Interviewer: The target is a ribosomal L7/L12-like protein from Ornithinimicrobium, possibly just one domain of it: MGLFGNDDQIRSLTRQVTDLKAQVQRLTAVVELLAREQGVSTAALAAVAPAEEPWVDEARRMKAETGPIAAIKLVRERTGMGLREAKEAVDRL

The starting binder is a nanobody: QVQLVESGGGLVQAGGSLRLSCTASGRTSSIDAMAWFRQAPGKERDRVSAILLGFGLIWYHDSVKGRFTISRDNAKNTVYLQMNSLKPEDTAVYYCAADRFSKTSSVGTYDYWGQGTQVTVSS

How does it sit?

Designer: Against a mostly helical patch. Numbering each chain sequentially, the binder's CDR2 lays L52, L57 and W59 over the target's T66 to I69, and F55 against L83, R84 and K87. Framework R47 also meets T66. In CDR3, D99 forms a salt bridge with the target's K73, S106 and T109 make backbone hydrogen bonds to it, and F101 and V107 pack nearby. All structures and binding outcomes here are computed, and none has been checked by experiment.

Interviewer: The binder's F55 lies against the target's L83, R84 and K87, and T109 bonds to K73. Is a mutant with F55V and T109D better, worse or equivalent?

Designer: Worse, in the prediction, with no reliable placement on the target. Valine may be too short to replace the ring, though either change could be responsible.

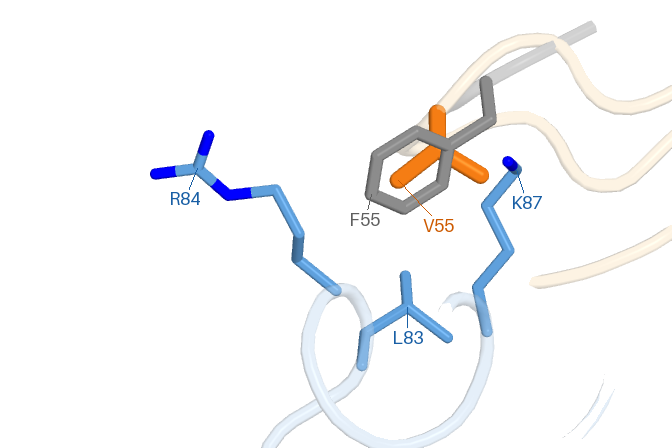
F55V beside the target's L83, R84 and K87, with the old side chain gray, the new one orange and target residues blue. These views use one predicted model apiece and draw its polar contacts as dashes; a bond that most other predictions lack is treated as absent in the text.

Interviewer: L52 rests on the target's I69, while K103 grazes E77. Do L52Y and K103L tighten or loosen binding?

Designer: They loosen it, by the look of the model, and the docking becomes uncertain. Tyrosine may crowd I69, and leucine gives up a positive charge near E77.

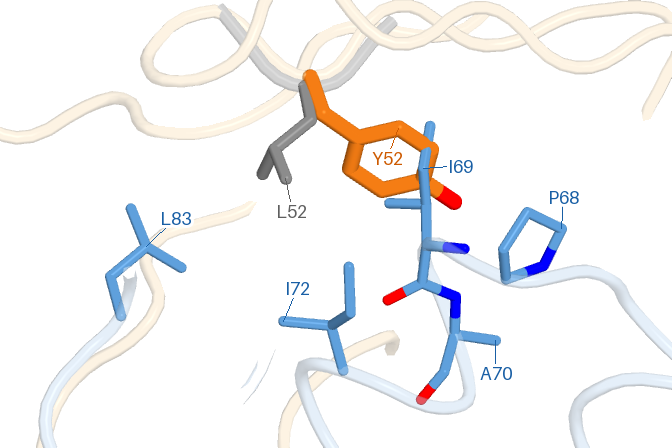
L52Y overlaid on the earlier pose, near the target's I69 and L83.

Interviewer: F101 packs against the target's K73, R76 and L83, and S105 brushes K73 and E77. What do F101Y and S105T do to affinity?

Designer: They are predicted to reduce it, leaving no dependable pose. Both additions are small, a hydroxyl and a methyl, so space here may be tight.

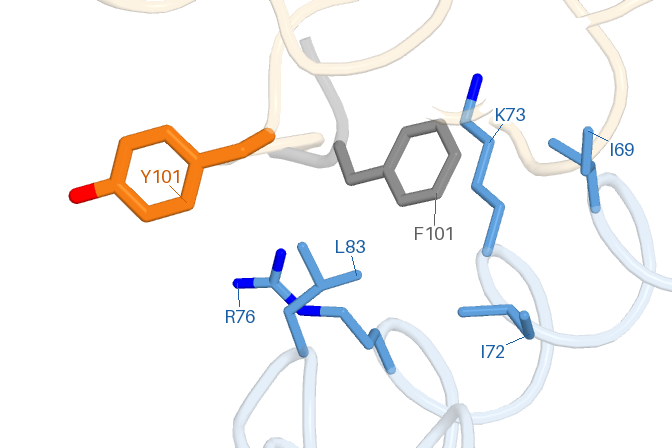
F101Y overlaid on the earlier pose, near the target's K73, R76 and L83.

Interviewer: L57 covers the target's P68 and I69, and D99 pairs with K73. Could L57M and D99G cost some grip?

Designer: Yes, the modelled grip loosens and the placement is unclear. Glycine cannot form the salt bridge, which is my main suspect.

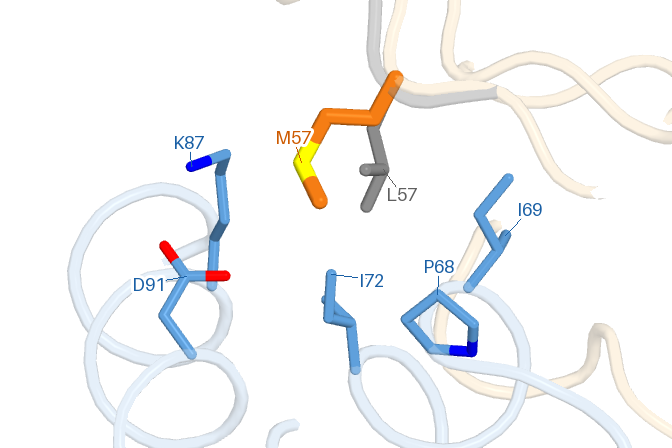
L57M overlaid on the earlier pose, near the target's P68 and I69.

Interviewer: F101 and T109 both contact the target's K73. How does F101Y rate when paired with T109K?

Designer: As a worse predicted binder, without a trustworthy pose. The new lysine may repel K73, or the tyrosine may be at fault. The starting sequence remains the working design.

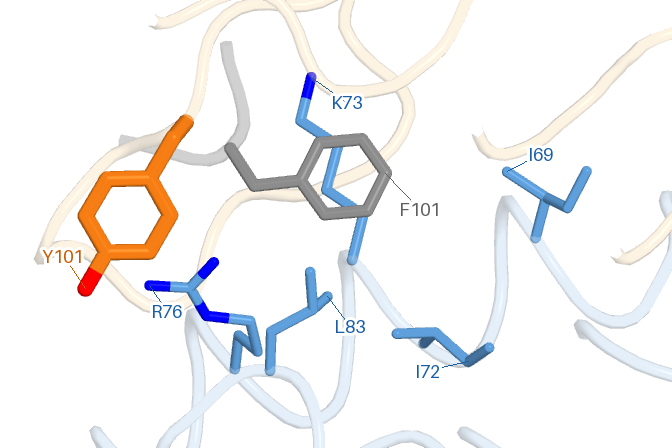
F101Y overlaid on the earlier pose, beside the target's I72, K73 and R76.

Interviewer: G54 has no steady contact, and S106 makes a backbone bond to the target's K73. Is binding tighter or looser with G54E and S106G?

Designer: Much tighter, the model suggests, so this becomes the working design. E54 now leans on the target's L83, and G106 keeps the bond, which needs no side chain. Added packing or a more flexible loop could explain the gain, and I cannot separate them.

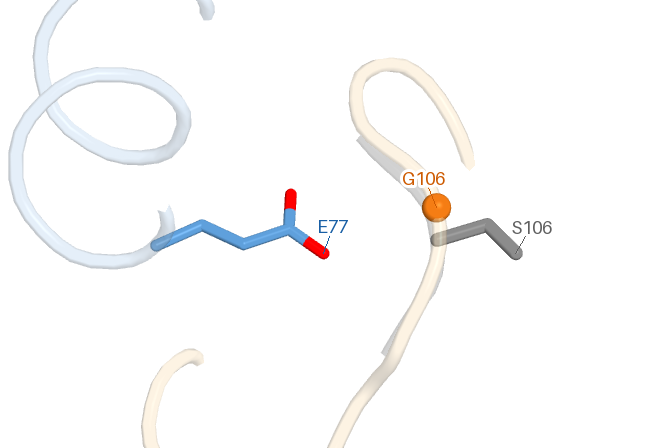
S106G near the target's E77.

Interviewer: L52 contacts the target's I69, F101 meets K73, R76 and L83, and S102 skims R76. Where do L52R, F101Q and S102G take affinity?

Designer: Sharply down, as computed, with no settled pose. Two hydrophobic side chains turn polar, probably spoiling the packing on I69 and L83.

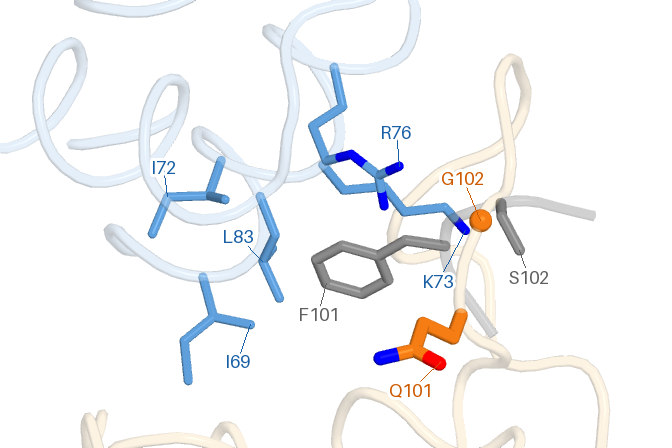
F101Q and S102G overlaid on the earlier pose, near the target's K73, R76 and L83.

Interviewer: L57 sits on the target's P68 and I69, and F101 between K73, R76 and L83. Might L57I and F101K weaken the hold?

Designer: Yes, the predicted hold is far weaker and the docking unresolved. Lysine would bring a positive charge beside K73 and R76, a likelier problem than the conservative isoleucine.

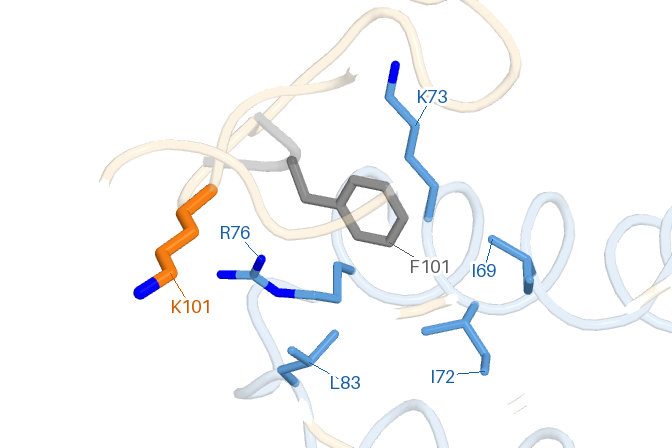
F101K overlaid on the earlier pose, near the target's K73, R76 and L83.

Interviewer: D32, in CDR1, only just reaches the target's R76 and L83, and G56 has no lasting contact. What is your assessment of D32T with G56D?

Designer: A better binder by prediction, and both changes enter the working design. T32 settles against L83, whose hydrocarbon side chain plausibly prefers threonine's methyl to a carboxylate. D56 still has no steady partner, so its contribution is unknown.

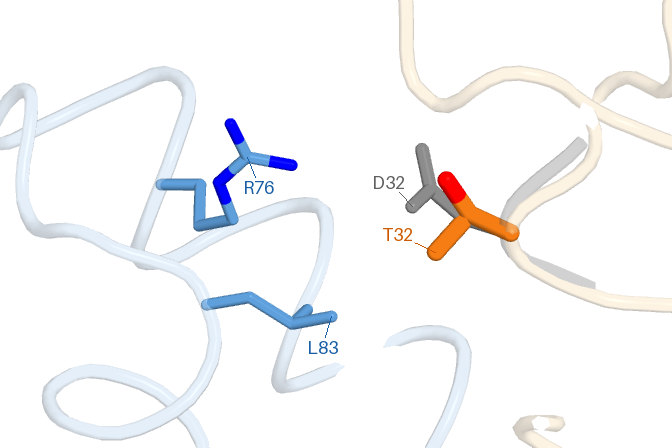
D32T beside the target's R76 and L83.

Interviewer: F55 lies along the target's L83, R84 and K87, and S105 now hydrogen-bonds to K73. Tighter or looser with F55W and S105Y?

Designer: Far looser in the model, which finds no convincing placement. Both side chains grow and may not fit, and the serine's bond could be lost.

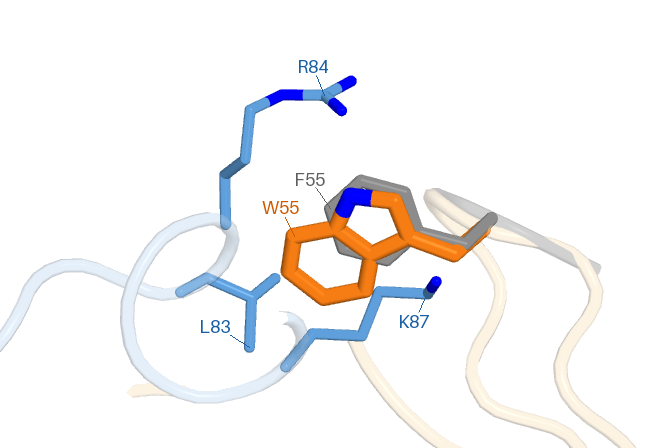
F55W overlaid on the earlier pose, near the target's L83, R84 and K87.

Interviewer: I51 grazes the target's I69, K103 grazes E77, and V107 packs against L74 and E77. What happens to affinity with I51Y, K103P and V107L?

Designer: Predicted affinity falls steeply, and the pose is in doubt. Tyrosine might disturb the base of CDR2, or proline might distort CDR3. This mutant says little about the leucine alone.

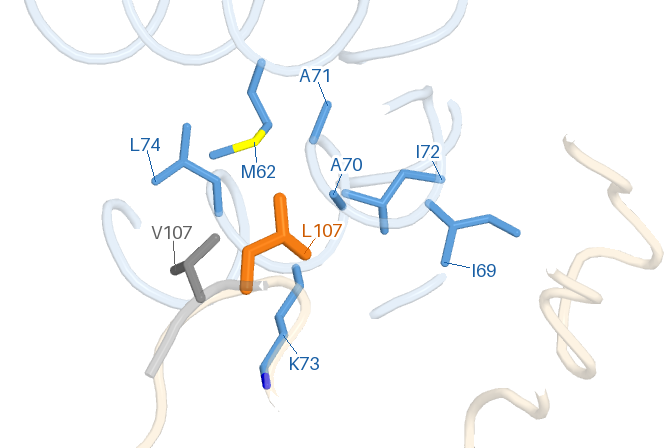
V107L overlaid on the earlier pose, near the target's M62, K73 and L74.

Interviewer: A50 lightly touches the target's I69, and D99 holds the salt bridge to K73. Could A50W and D99M cost any grip?

Designer: Yes, a great deal by prediction, with no credible docking. Methionine cannot pair with lysine's charge, and tryptophan may be too bulky beside I69.

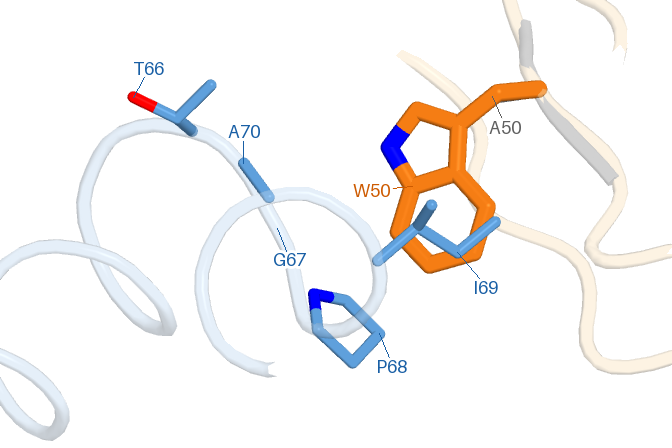
A50W overlaid on the earlier pose, near the target's P68, I69 and A70.

Interviewer: R100 has no stable contact, V107 meets the target's L74 and E77, and G108 brushes K73. Are R100T, V107L and G108L better, worse or equivalent?

Designer: Better, as modelled, and the working design takes all three. L107 spans the target's M62, K73 and L74, and L108 also reaches M62. T100 stays clear of the target, and F101 loses a contact with I72. Covering more hydrophobic surface probably helps, though no change is isolated. It also suggests V107L was not the earlier culprit.

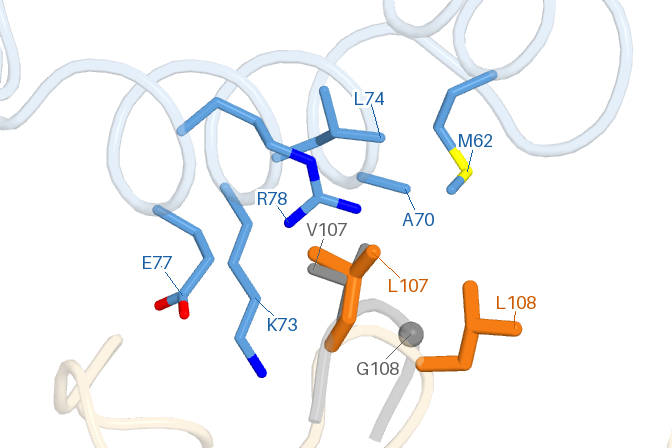
V107L and G108L beside the target's M62, K73 and L74.

Interviewer: L57 rests on the target's P68 and I69, and T109 makes a backbone bond to K73. Do L57V and T109E tighten or loosen things?

Designer: Seemingly neither, in the prediction, so the working design stands. V57 keeps its partners and adds K87, E109 keeps the bond, and L107 gains a backbone bond to K73. The essential contacts survive, which may explain the tolerance, but the extra ones bring no clear benefit.

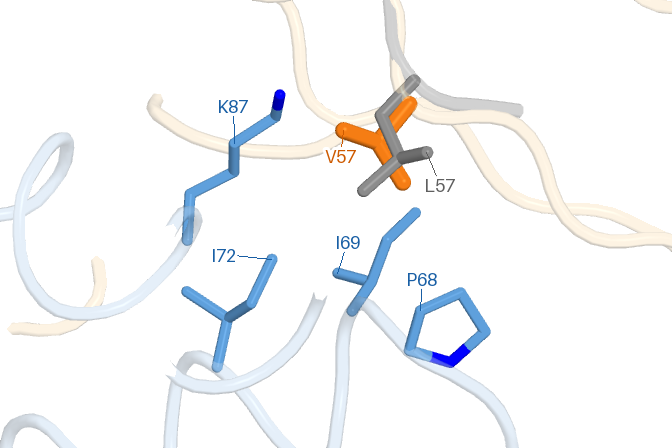
L57V beside the target's P68, I69 and K87.

Interviewer: T32 contacts the target's L83, A50 skims I69, and L107 covers M62, K73 and L74. What do T32M, A50I and L107F do to affinity?

Designer: They greatly reduce the computed affinity, and no firm pose emerges. Every side chain gets bigger, so crowding is plausible, but I cannot say where.

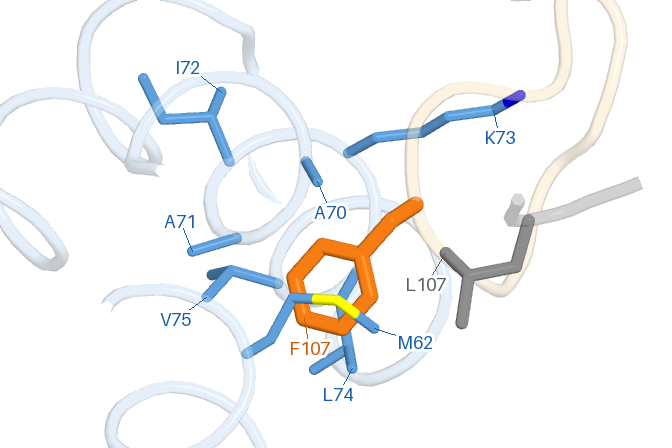
L107F overlaid on the earlier pose, near the target's M62, K73 and L74.

Interviewer: F101 packs against the target's K73, R76 and L83, and L107 against M62, K73 and L74. Could F101D with L107F loosen the grip?

Designer: Yes, severely, according to the model. D101 makes no steady contact despite the positive charges nearby. E54 leaves L83, G106 loses its bond, and the binder's K103 comes close to the like-charged K73. F107 keeps its partners and adds packing and a backbone bond with E77, while W59 bonds to T66's backbone. Those gains apparently cannot make up for losing the ring at 101.

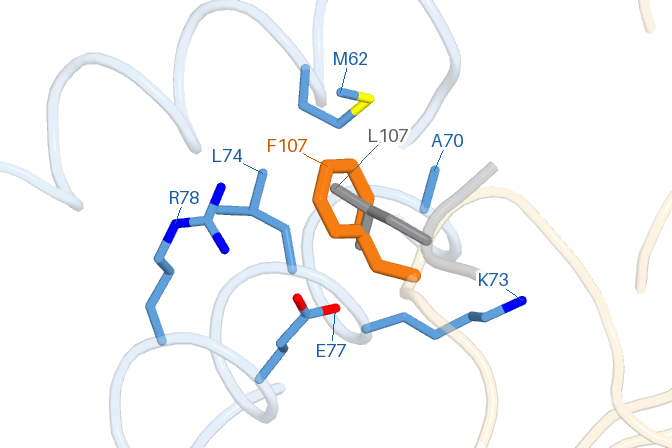
L107F beside the target's M62, K73, L74 and E77.

Interviewer: E54 leans on the target's L83, and L57 on P68 and I69. How would you rate E54G with L57R?

Designer: A much worse predicted binder, with no reliable placement. Glycine removes the L83 contact, and arginine puts a charge on a hydrophobic spot near the target's K87. Either could matter.

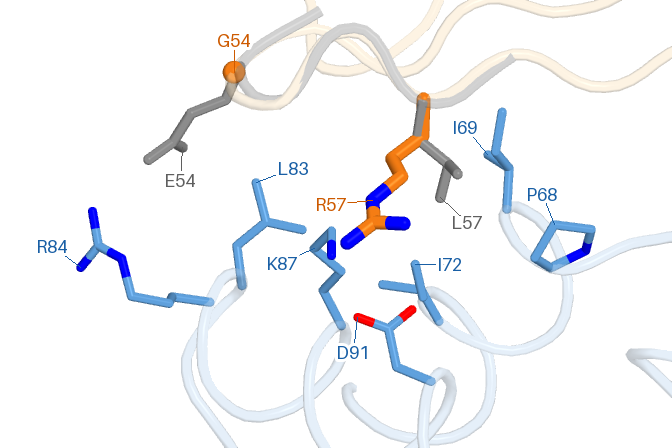
L57R and E54G overlaid on the earlier pose, near the target's P68, I69, L83 and K87.

Interviewer: Which design comes out best overall?

Designer: The one carrying D32T, G54E, G56D, R100T, S106G, V107L and G108L. It is predicted to bind far better than the start, with a confidently modelled interface: QVQLVESGGGLVQAGGSLRLSCTASGRTSSITAMAWFRQAPGKERDRVSAILLEFDLIWYHDSVKGRFTISRDNAKNTVYLQMNSLKPEDTAVYYCAADTFSKTSGLLTYDYWGQGTQVTVSS

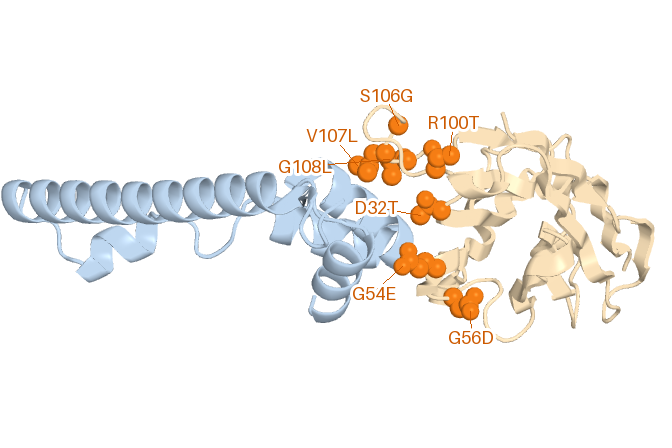
The final complex, with the target pale blue, the binder pale orange and side chains that differ from the start as orange spheres.

Interviewer: What does this target want from a binder?

Designer: The predictions favor surrounding the target's K73 with an acidic D99, backbone bonds from 106 and 109, and phenylalanine at 101. They favor covering its T66 to I69 stretch with R47, W59 and aliphatic side chains at 52 and 57, enclosing L83 with T32, E54 and F55, and reaching M62 with leucines at 107 and 108.

Changes always came in groups, so single-position rules are tentative. Still, every mutant that replaced the binder's L52, F55, D99 or F101 fared worse, as did those with extra bulk at 50 or 105, or new positive charges at 57 or 109. The predictions favor keeping that core and adding modest contacts around its rim.